The site on this head-tail connector protein from Comamonadaceae poses a mixed chemical problem. A helix displays leucine and alanine among aspartates, and the neighbouring loops offer hydrophobic side chains, a few charges and exposed backbone. A binder has to cover the greasy parts without leaving the polar ones buried and unpartnered.

The target sequence is: MITSLDLARRYCRASTSDDVLLTLLVEAAEGLAEKFLNRKVFADQVALDAALADGTAGDSPMVANAQFRAAVLEMVSDRYDKRGDQPTPAAMTRAERILWTDRVGLGV

The starting binder, a 123-residue nanobody, is: QVKLEESGGGSVQAGGSLRLSCAASGHISSILSMGWFRQVPGKEREGVARIIIRSGTTWYADSVRDRFTISQDNAKNTVYLQMNSLKLEDTAIYYCTLYERERGSPYGFRKVWGQGTQVTVSS

Here is the predicted structure of the unmutated complex.
Amino acid sequence: MITSLDLARRYCRASTSDDVLLTLLVEAAEGLAEKFLNRKVFADQVALDAALADGTAGDSPMVANAQFRAAVLEMVSDRYDKRGDQPTPAAMTRAERILWTDRVGLGV
Amino acid sequence: QVKLEESGGGSVQAGGSLRLSCAASGHISSILSMGWFRQVPGKEREGVARIIIRSGTTWYADSVRDRFTISQDNAKNTVYLQMNSLKLEDTAIYYCTLYERERGSPYGFRKVWGQGTQVTVSS
């Protein structure tokens, strides 16, 4: 996970009894963010360097920034509050606006 | 923006040696790592060797470990792939690749590919 479980819990105002749910929601939201960005995202430079060394970094790797984590939390909190199986269209639009400038590969 | 110039390819008998070179020019302070991929026609490209420029940490594919050595000359912004004990299966197009920091972004990187050089190993 790139976005900390503790941050997600605080952002959602959740208790530790929701940690299994929040882990699932964070992992799902990070997947959606990576798909939108069209790039692999790494928690820090150490993680990126390891992926570069073993050839798994992809074509346009990125180190996670505050915008990535904010977009993930937007999607997580929406699903957590509404108990939906995916973020609402409004939450997706907000997350995508946050991520827009880091997106690559738009010509295809 | 970074530009690559590749050299050193060609034909060699099995058991022989070749040295590939890849020289970087332009905005070289943005380079994170350099290395090689190779491609046999009709197959996917596979990683061969890579070096992290700042740390000197190297990686090798299992198929070339102990036969190939990647090294850098930072004064010339060049990496070398020394290929020893070459086998018929090493025949491929070898692409120098690098990862550079995206312009205007402290967080994003992109892979840059060279034009490729043919390596042919014959019996």

Every structure here is computed, and every statement about binding is inferred from those models, with nothing measured. Numbering runs sequentially along each chain, not by an antibody scheme, and mutations always refer to the binder.

At the outset, the binder's CDR1 and CDR2 meet the target helix around L52, A53 and D54. CDR3 runs along the target's D59 to N65 loop, pairing backbone to backbone, and its E102 forms a salt bridge with target R39. This design is the current lead until a variant beats it.

Making I52F and W59N together in CDR2 is predicted to be very damaging. The binder's I52 rests on target L52 and its W59 covers target A53 and D54, but the variant cannot be placed reliably. Crowding by the new ring or loss of the indole could be responsible.

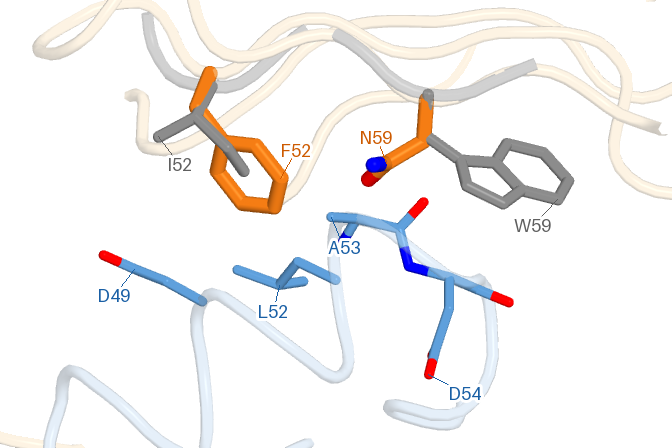
I52F and W59N are laid onto the earlier pose near target D49, L52, A53 and D54, with old side chains gray, new ones orange and target residues blue. Only one of the repeated predictions is pictured each time, with dashes for its possible hydrogen bonds; a bond that most other predictions lack is treated as absent in the text.

The pair S33V and Y107V leaves computed binding about level. In CDR1, V33 makes fuller contact with target L52 than serine does. In CDR3, V107 keeps the backbone hydrogen bond to target V63 and adds contact with M62, so the ring looks dispensable here. Binder W59 loses its contacts and K111 its salt bridge, perhaps offsetting any gain, and the lead stands.

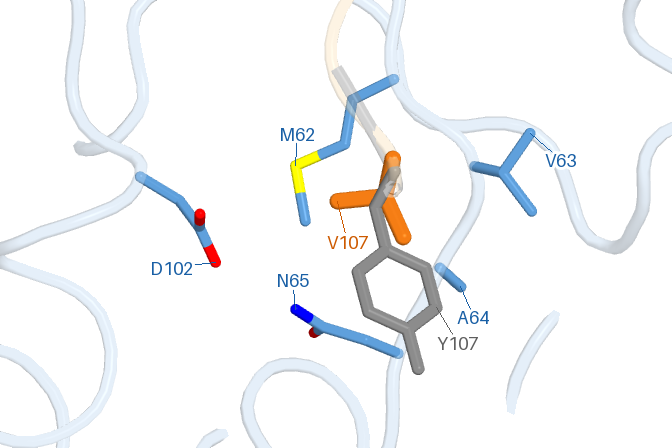
Y107V is shown with target M62, V63, A64, N65 and D102.

With Y107F and K111Y, computed binding goes down sharply. No dependable complex emerges. One mutation removes a hydroxyl from the ring lying against target V63 and N65, the other removes the charge paired with target D59, and this variant cannot separate them.

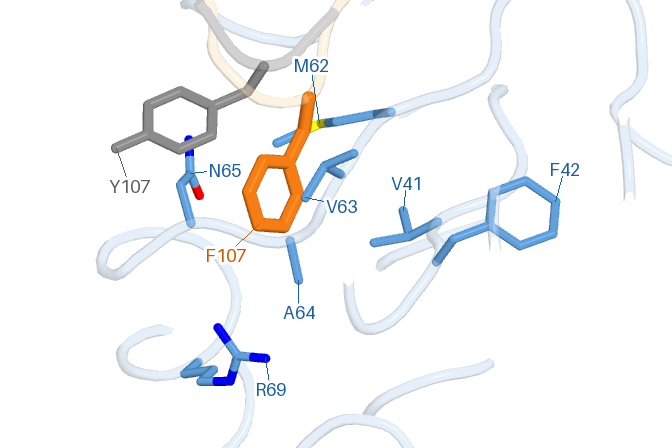
Y107F is laid onto the earlier pose among target V41, F42, M62, V63, A64, N65 and R69.

I52L alone is predicted to be tolerated, without advantage. The leucine still meets target L52 and also reaches D49 and A53. Either aliphatic shape seems to serve against this helix, and isoleucine stays.

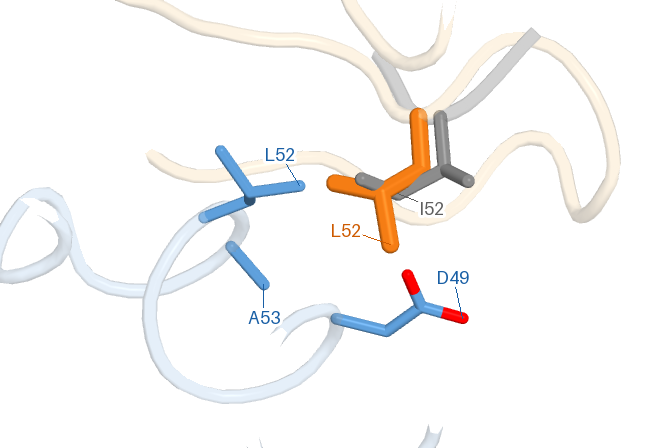
I52L is shown beside target D49, L52 and A53.

A variant carrying Y99S and F109D in CDR3 is expected to be a weaker binder. In the lead, Y99 touches target L52, A57 and P61, while F109 lies against L48 and P61. With both rings gone the nanobody docks differently, S99 hydrogen bonding to the backbone of target G55 and D109 pairing with target K40. These polar contacts apparently cannot replace the hydrophobic ones.

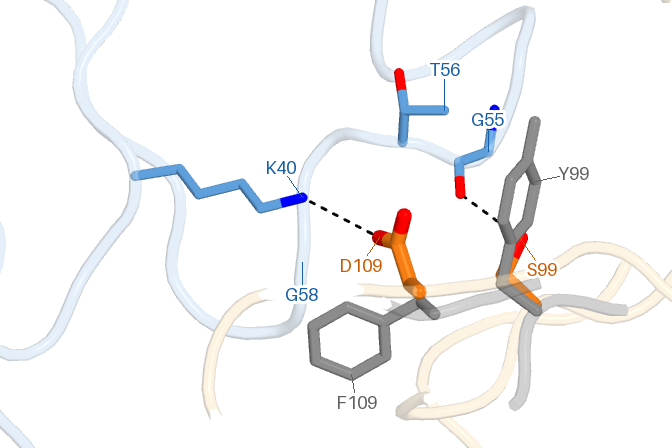
F109D and Y99S are shown with target K40, G55, T56 and G58, the old binder laid onto the new pose.

G108L sends computed binding up. Glycine only grazes this part of the target, whereas leucine settles against R39, M62 and D102, and neighbouring binder F109 gains a backbone hydrogen bond to R39. The likely benefit is filled space, since methionine and the aliphatic stem of arginine both make good partners for leucine. This becomes the current lead.

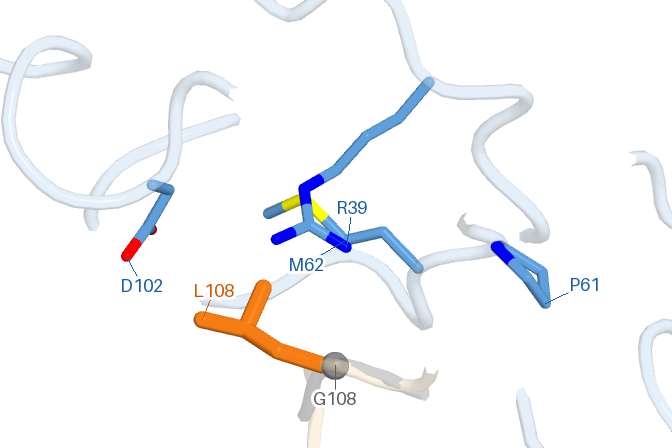
G108L is shown with target R39, P61, M62 and D102.

On that background, F109D by itself is predicted to be severely damaging. The phenylalanine covers target L48 and P61 while its backbone bonds to R39 and P61, and with aspartate there is no trustworthy pose. Burying a carboxylate against that nonpolar surface would be costly.

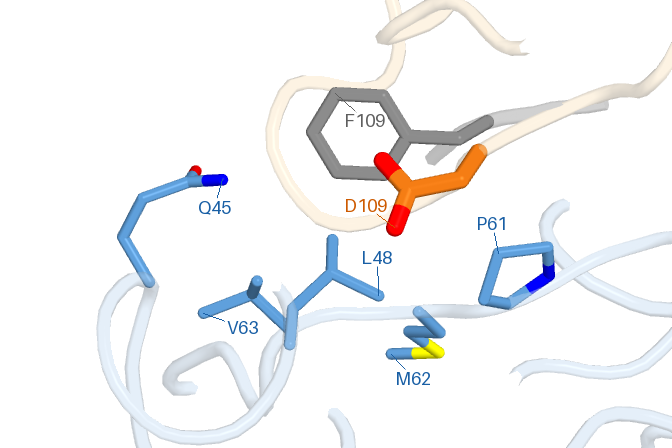
F109D is laid onto the earlier pose near target Q45, L48, P61, M62 and V63.

K111Y, now on its own, is expected to give a much weaker binder. The lead's lysine lies along target D59 and pairs with its backbone, though without the original salt bridge. The tyrosine variant finds no convincing placement, suggesting that this acidic spot prefers a flexible cation. This mutation could also account for the earlier result with Y107F.

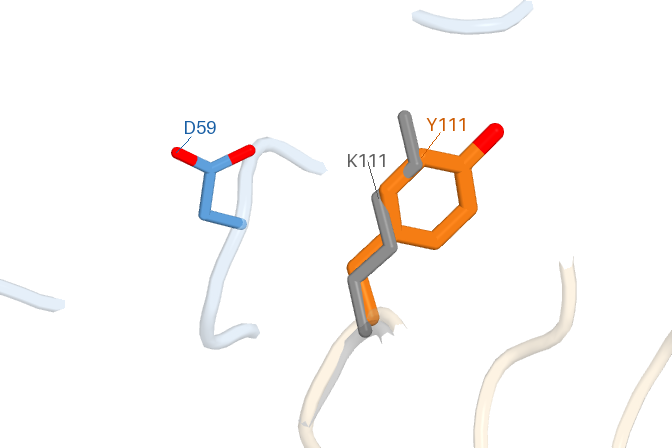
K111Y is shown next to target D59.

Computed binding hardly moves with S33L. Like valine before it, leucine makes real contact with target L52, which serine only brushes. Several binder residues already surround that side chain, so another may add little, and serine is kept.

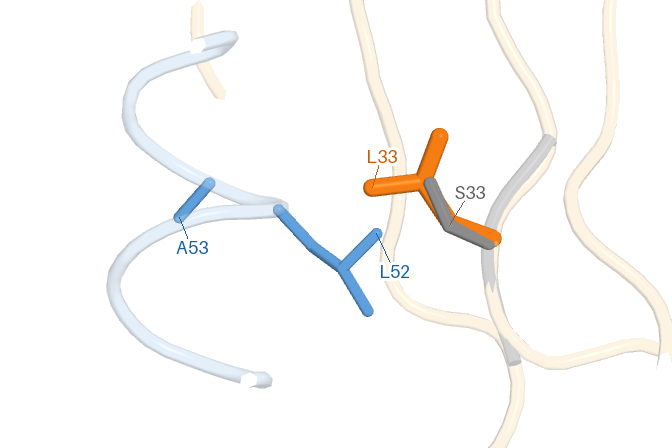
S33L is shown beside target L52 and A53.

Combining S33Q with Y99S drives computed binding far down. Q33 touches target L52 and hydrogen bonds to the backbone of A53, but S99 gives up the tyrosine's contacts with A57 and P61 and its bond to the G58 backbone. The pose shifts, and binder I52 comes off target L52. The missing ring is the likelier cause, though it is not isolated here.

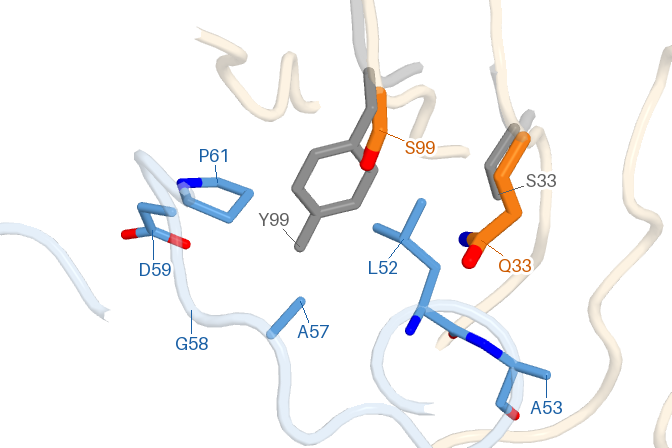
Y99S and S33Q are shown with target L52, A53, A57, G58, D59 and P61.

In CDR2, R50S is predicted to be highly damaging. The arginine hydrogen bonds to the backbone of target L52, A53 and D54, and serine retains only the link to A53. Carbonyls near a helix end often lack partners, and a long, positive guanidinium can plausibly serve them as a short hydroxyl cannot.

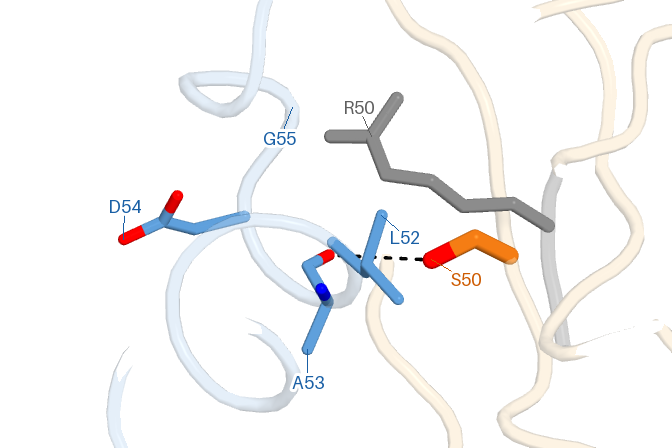
R50S is shown with target L52, A53, D54 and G55.

Y99L is expected to make a weaker binder. Leucine preserves contact with target L52 and P61 but loses A57 and the hydrogen bond to G58, and binder L32 slips off target L52. Hydrophobicity seems to do only part of the job, with the tyrosine's reach and hydroxyl supplying the rest.

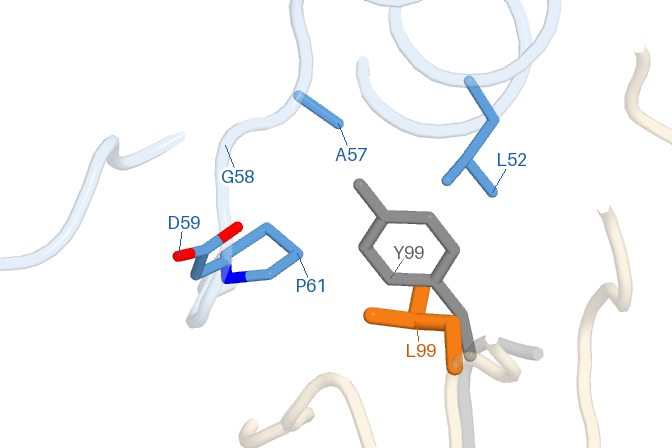
Y99L is shown with target L52, A57, G58, D59 and P61.

Computed binding goes down with L108R. The arginine forms a salt bridge with target D102, but it also brings positive charge close to R39 and abandons M62, while binder Y107 loses its packing against V63. Between opposite charges, a neutral side chain appears to be the better fit.

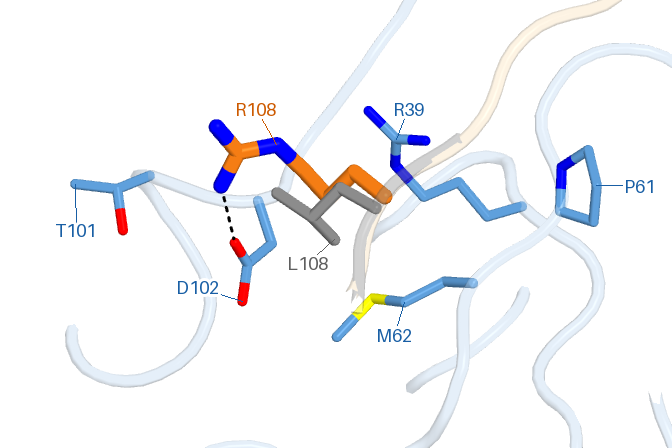
L108R is shown among target R39, P61, M62, T101 and D102.

For F109R, the prediction is a far weaker binder. The arginine keeps the backbone bonds, still touches target L48 and P61, and adds a hydrogen bond to Q45, so the contacts alone do not explain the drop. As with aspartate, the cost may lie in putting charge on a hydrophobic patch.

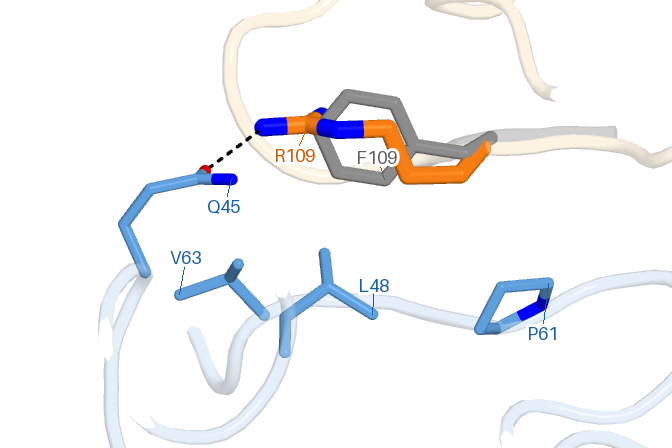
F109R is shown with target Q45, L48, P61 and V63.

Y99T brings a steep fall in computed binding. The complex can no longer be modelled with confidence. Threonine has a hydroxyl, but is presumably too short to span target L52 and P61 or reach the G58 backbone.

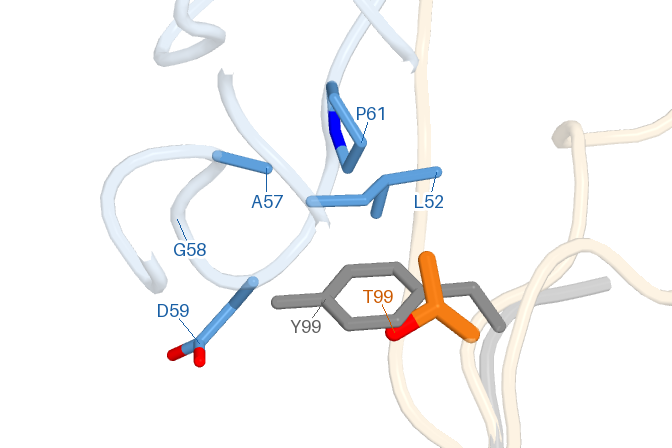
Y99T is laid onto the earlier pose near target L52, A57, G58, D59 and P61.

Together, I52Y and K111D are predicted to be very damaging. Again there is no reliable pose to inspect. Tyrosine may crowd target L52 and A53, and aspartate would face the like charge of target D59, so either could be to blame.

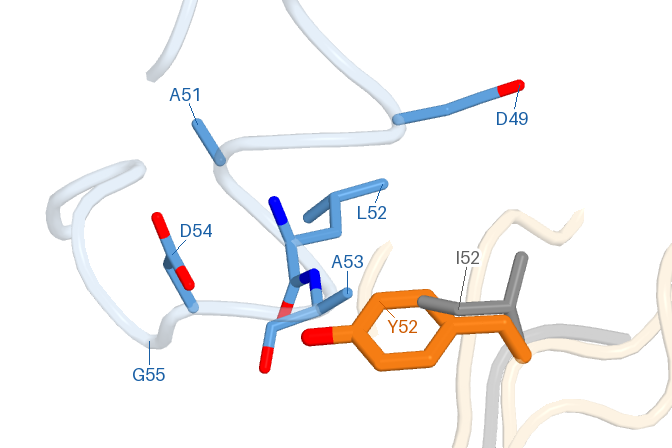
I52Y is laid onto the earlier pose beside target D49, A51, L52, A53, D54 and G55.

K111R is predicted to be advantageous. Arginine keeps the backbone pairing with target D59 and restores the salt bridge, probably because its longer, forked head meets the carboxylate more easily. Binder R54 also picks up a salt bridge with target D49. The mutation joins G108L in the current lead.

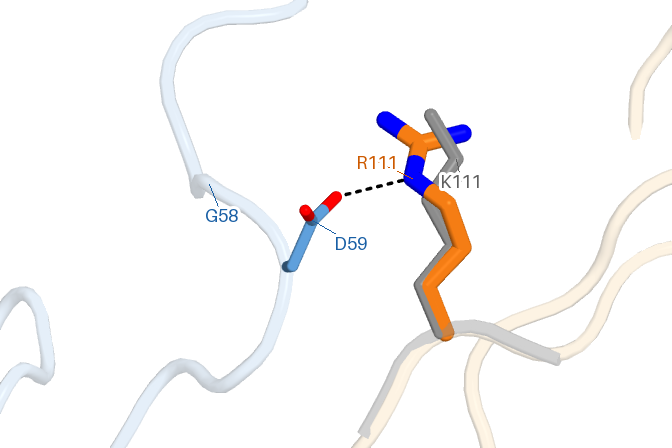
K111R is shown with target G58 and D59.

Next door, R110K makes no real difference to computed binding. Both side chains merely skim target D59 and S60, so the choice of cation probably matters little, and arginine remains.

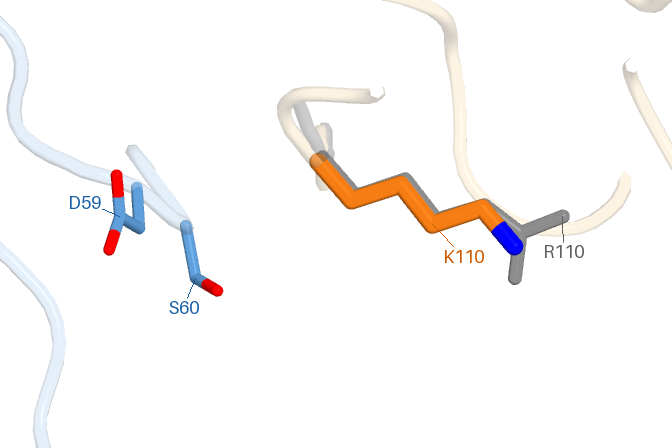
R110K is shown near target D59 and S60.

With L32I and W59V, computed binding goes up. In CDR1, I32 keeps the contact with target L52. In CDR2, V59 sits against target A53, which the tryptophan hardly reaches in this lead. Binder I52 gains contact with target D49 and binder R103 with target G107, although R50 loses its bond to target D54. The helix may seat better against these branched side chains, but neither can be credited alone. Both are kept.

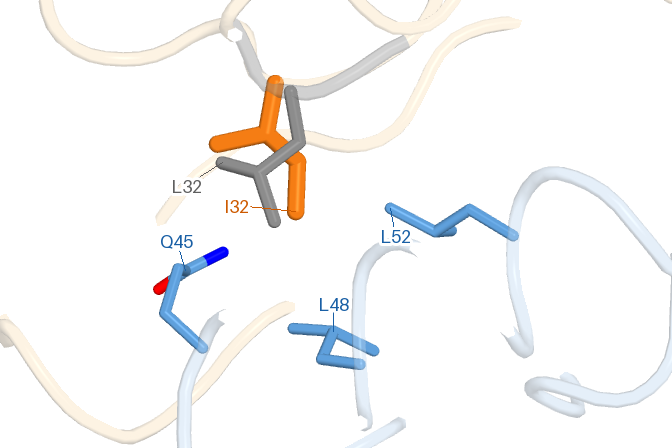
L32I is shown with target Q45, L48 and L52.

That variant is the best overall, carrying L32I, W59V, G108L and K111R. Its interface is modelled confidently, and it is expected to be a much stronger binder than the starting design.

Its sequence is: QVKLEESGGGSVQAGGSLRLSCAASGHISSIISMGWFRQVPGKEREGVARIIIRSGTTVYADSVRDRFTISQDNAKNTVYLQMNSLKLEDTAIYYCTLYERERGSPYLFRRVWGQGTQVTVSS

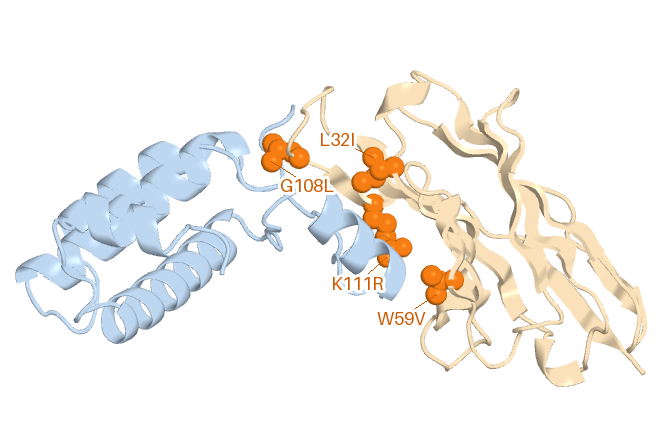
The final complex is shown with the target pale blue, the binder pale orange and the side chains that differ from the start as orange spheres.

For this target, the predictions favor a CDR3 that pairs with the loop backbone and covers the nonpolar surface beside it. That means binder Y99 spanning target L52 and P61 while bonding to G58, F109 over L48 and P61, and a neutral, hydrophobic L108 against R39 and M62. They also favor arginine at binder position 50 for the helix backbone and at 111 for target D59, with aliphatic residues at 32, 52 and 59 along the helix. Binder positions 33 and 110 look permissive for the substitutions tested alone. The models argue against shortening 50 or 99, placing charge at 108 or 109, and removing the positive charge at 111. Aromatics at binder position 52 are suspect, though seen only alongside other mutations.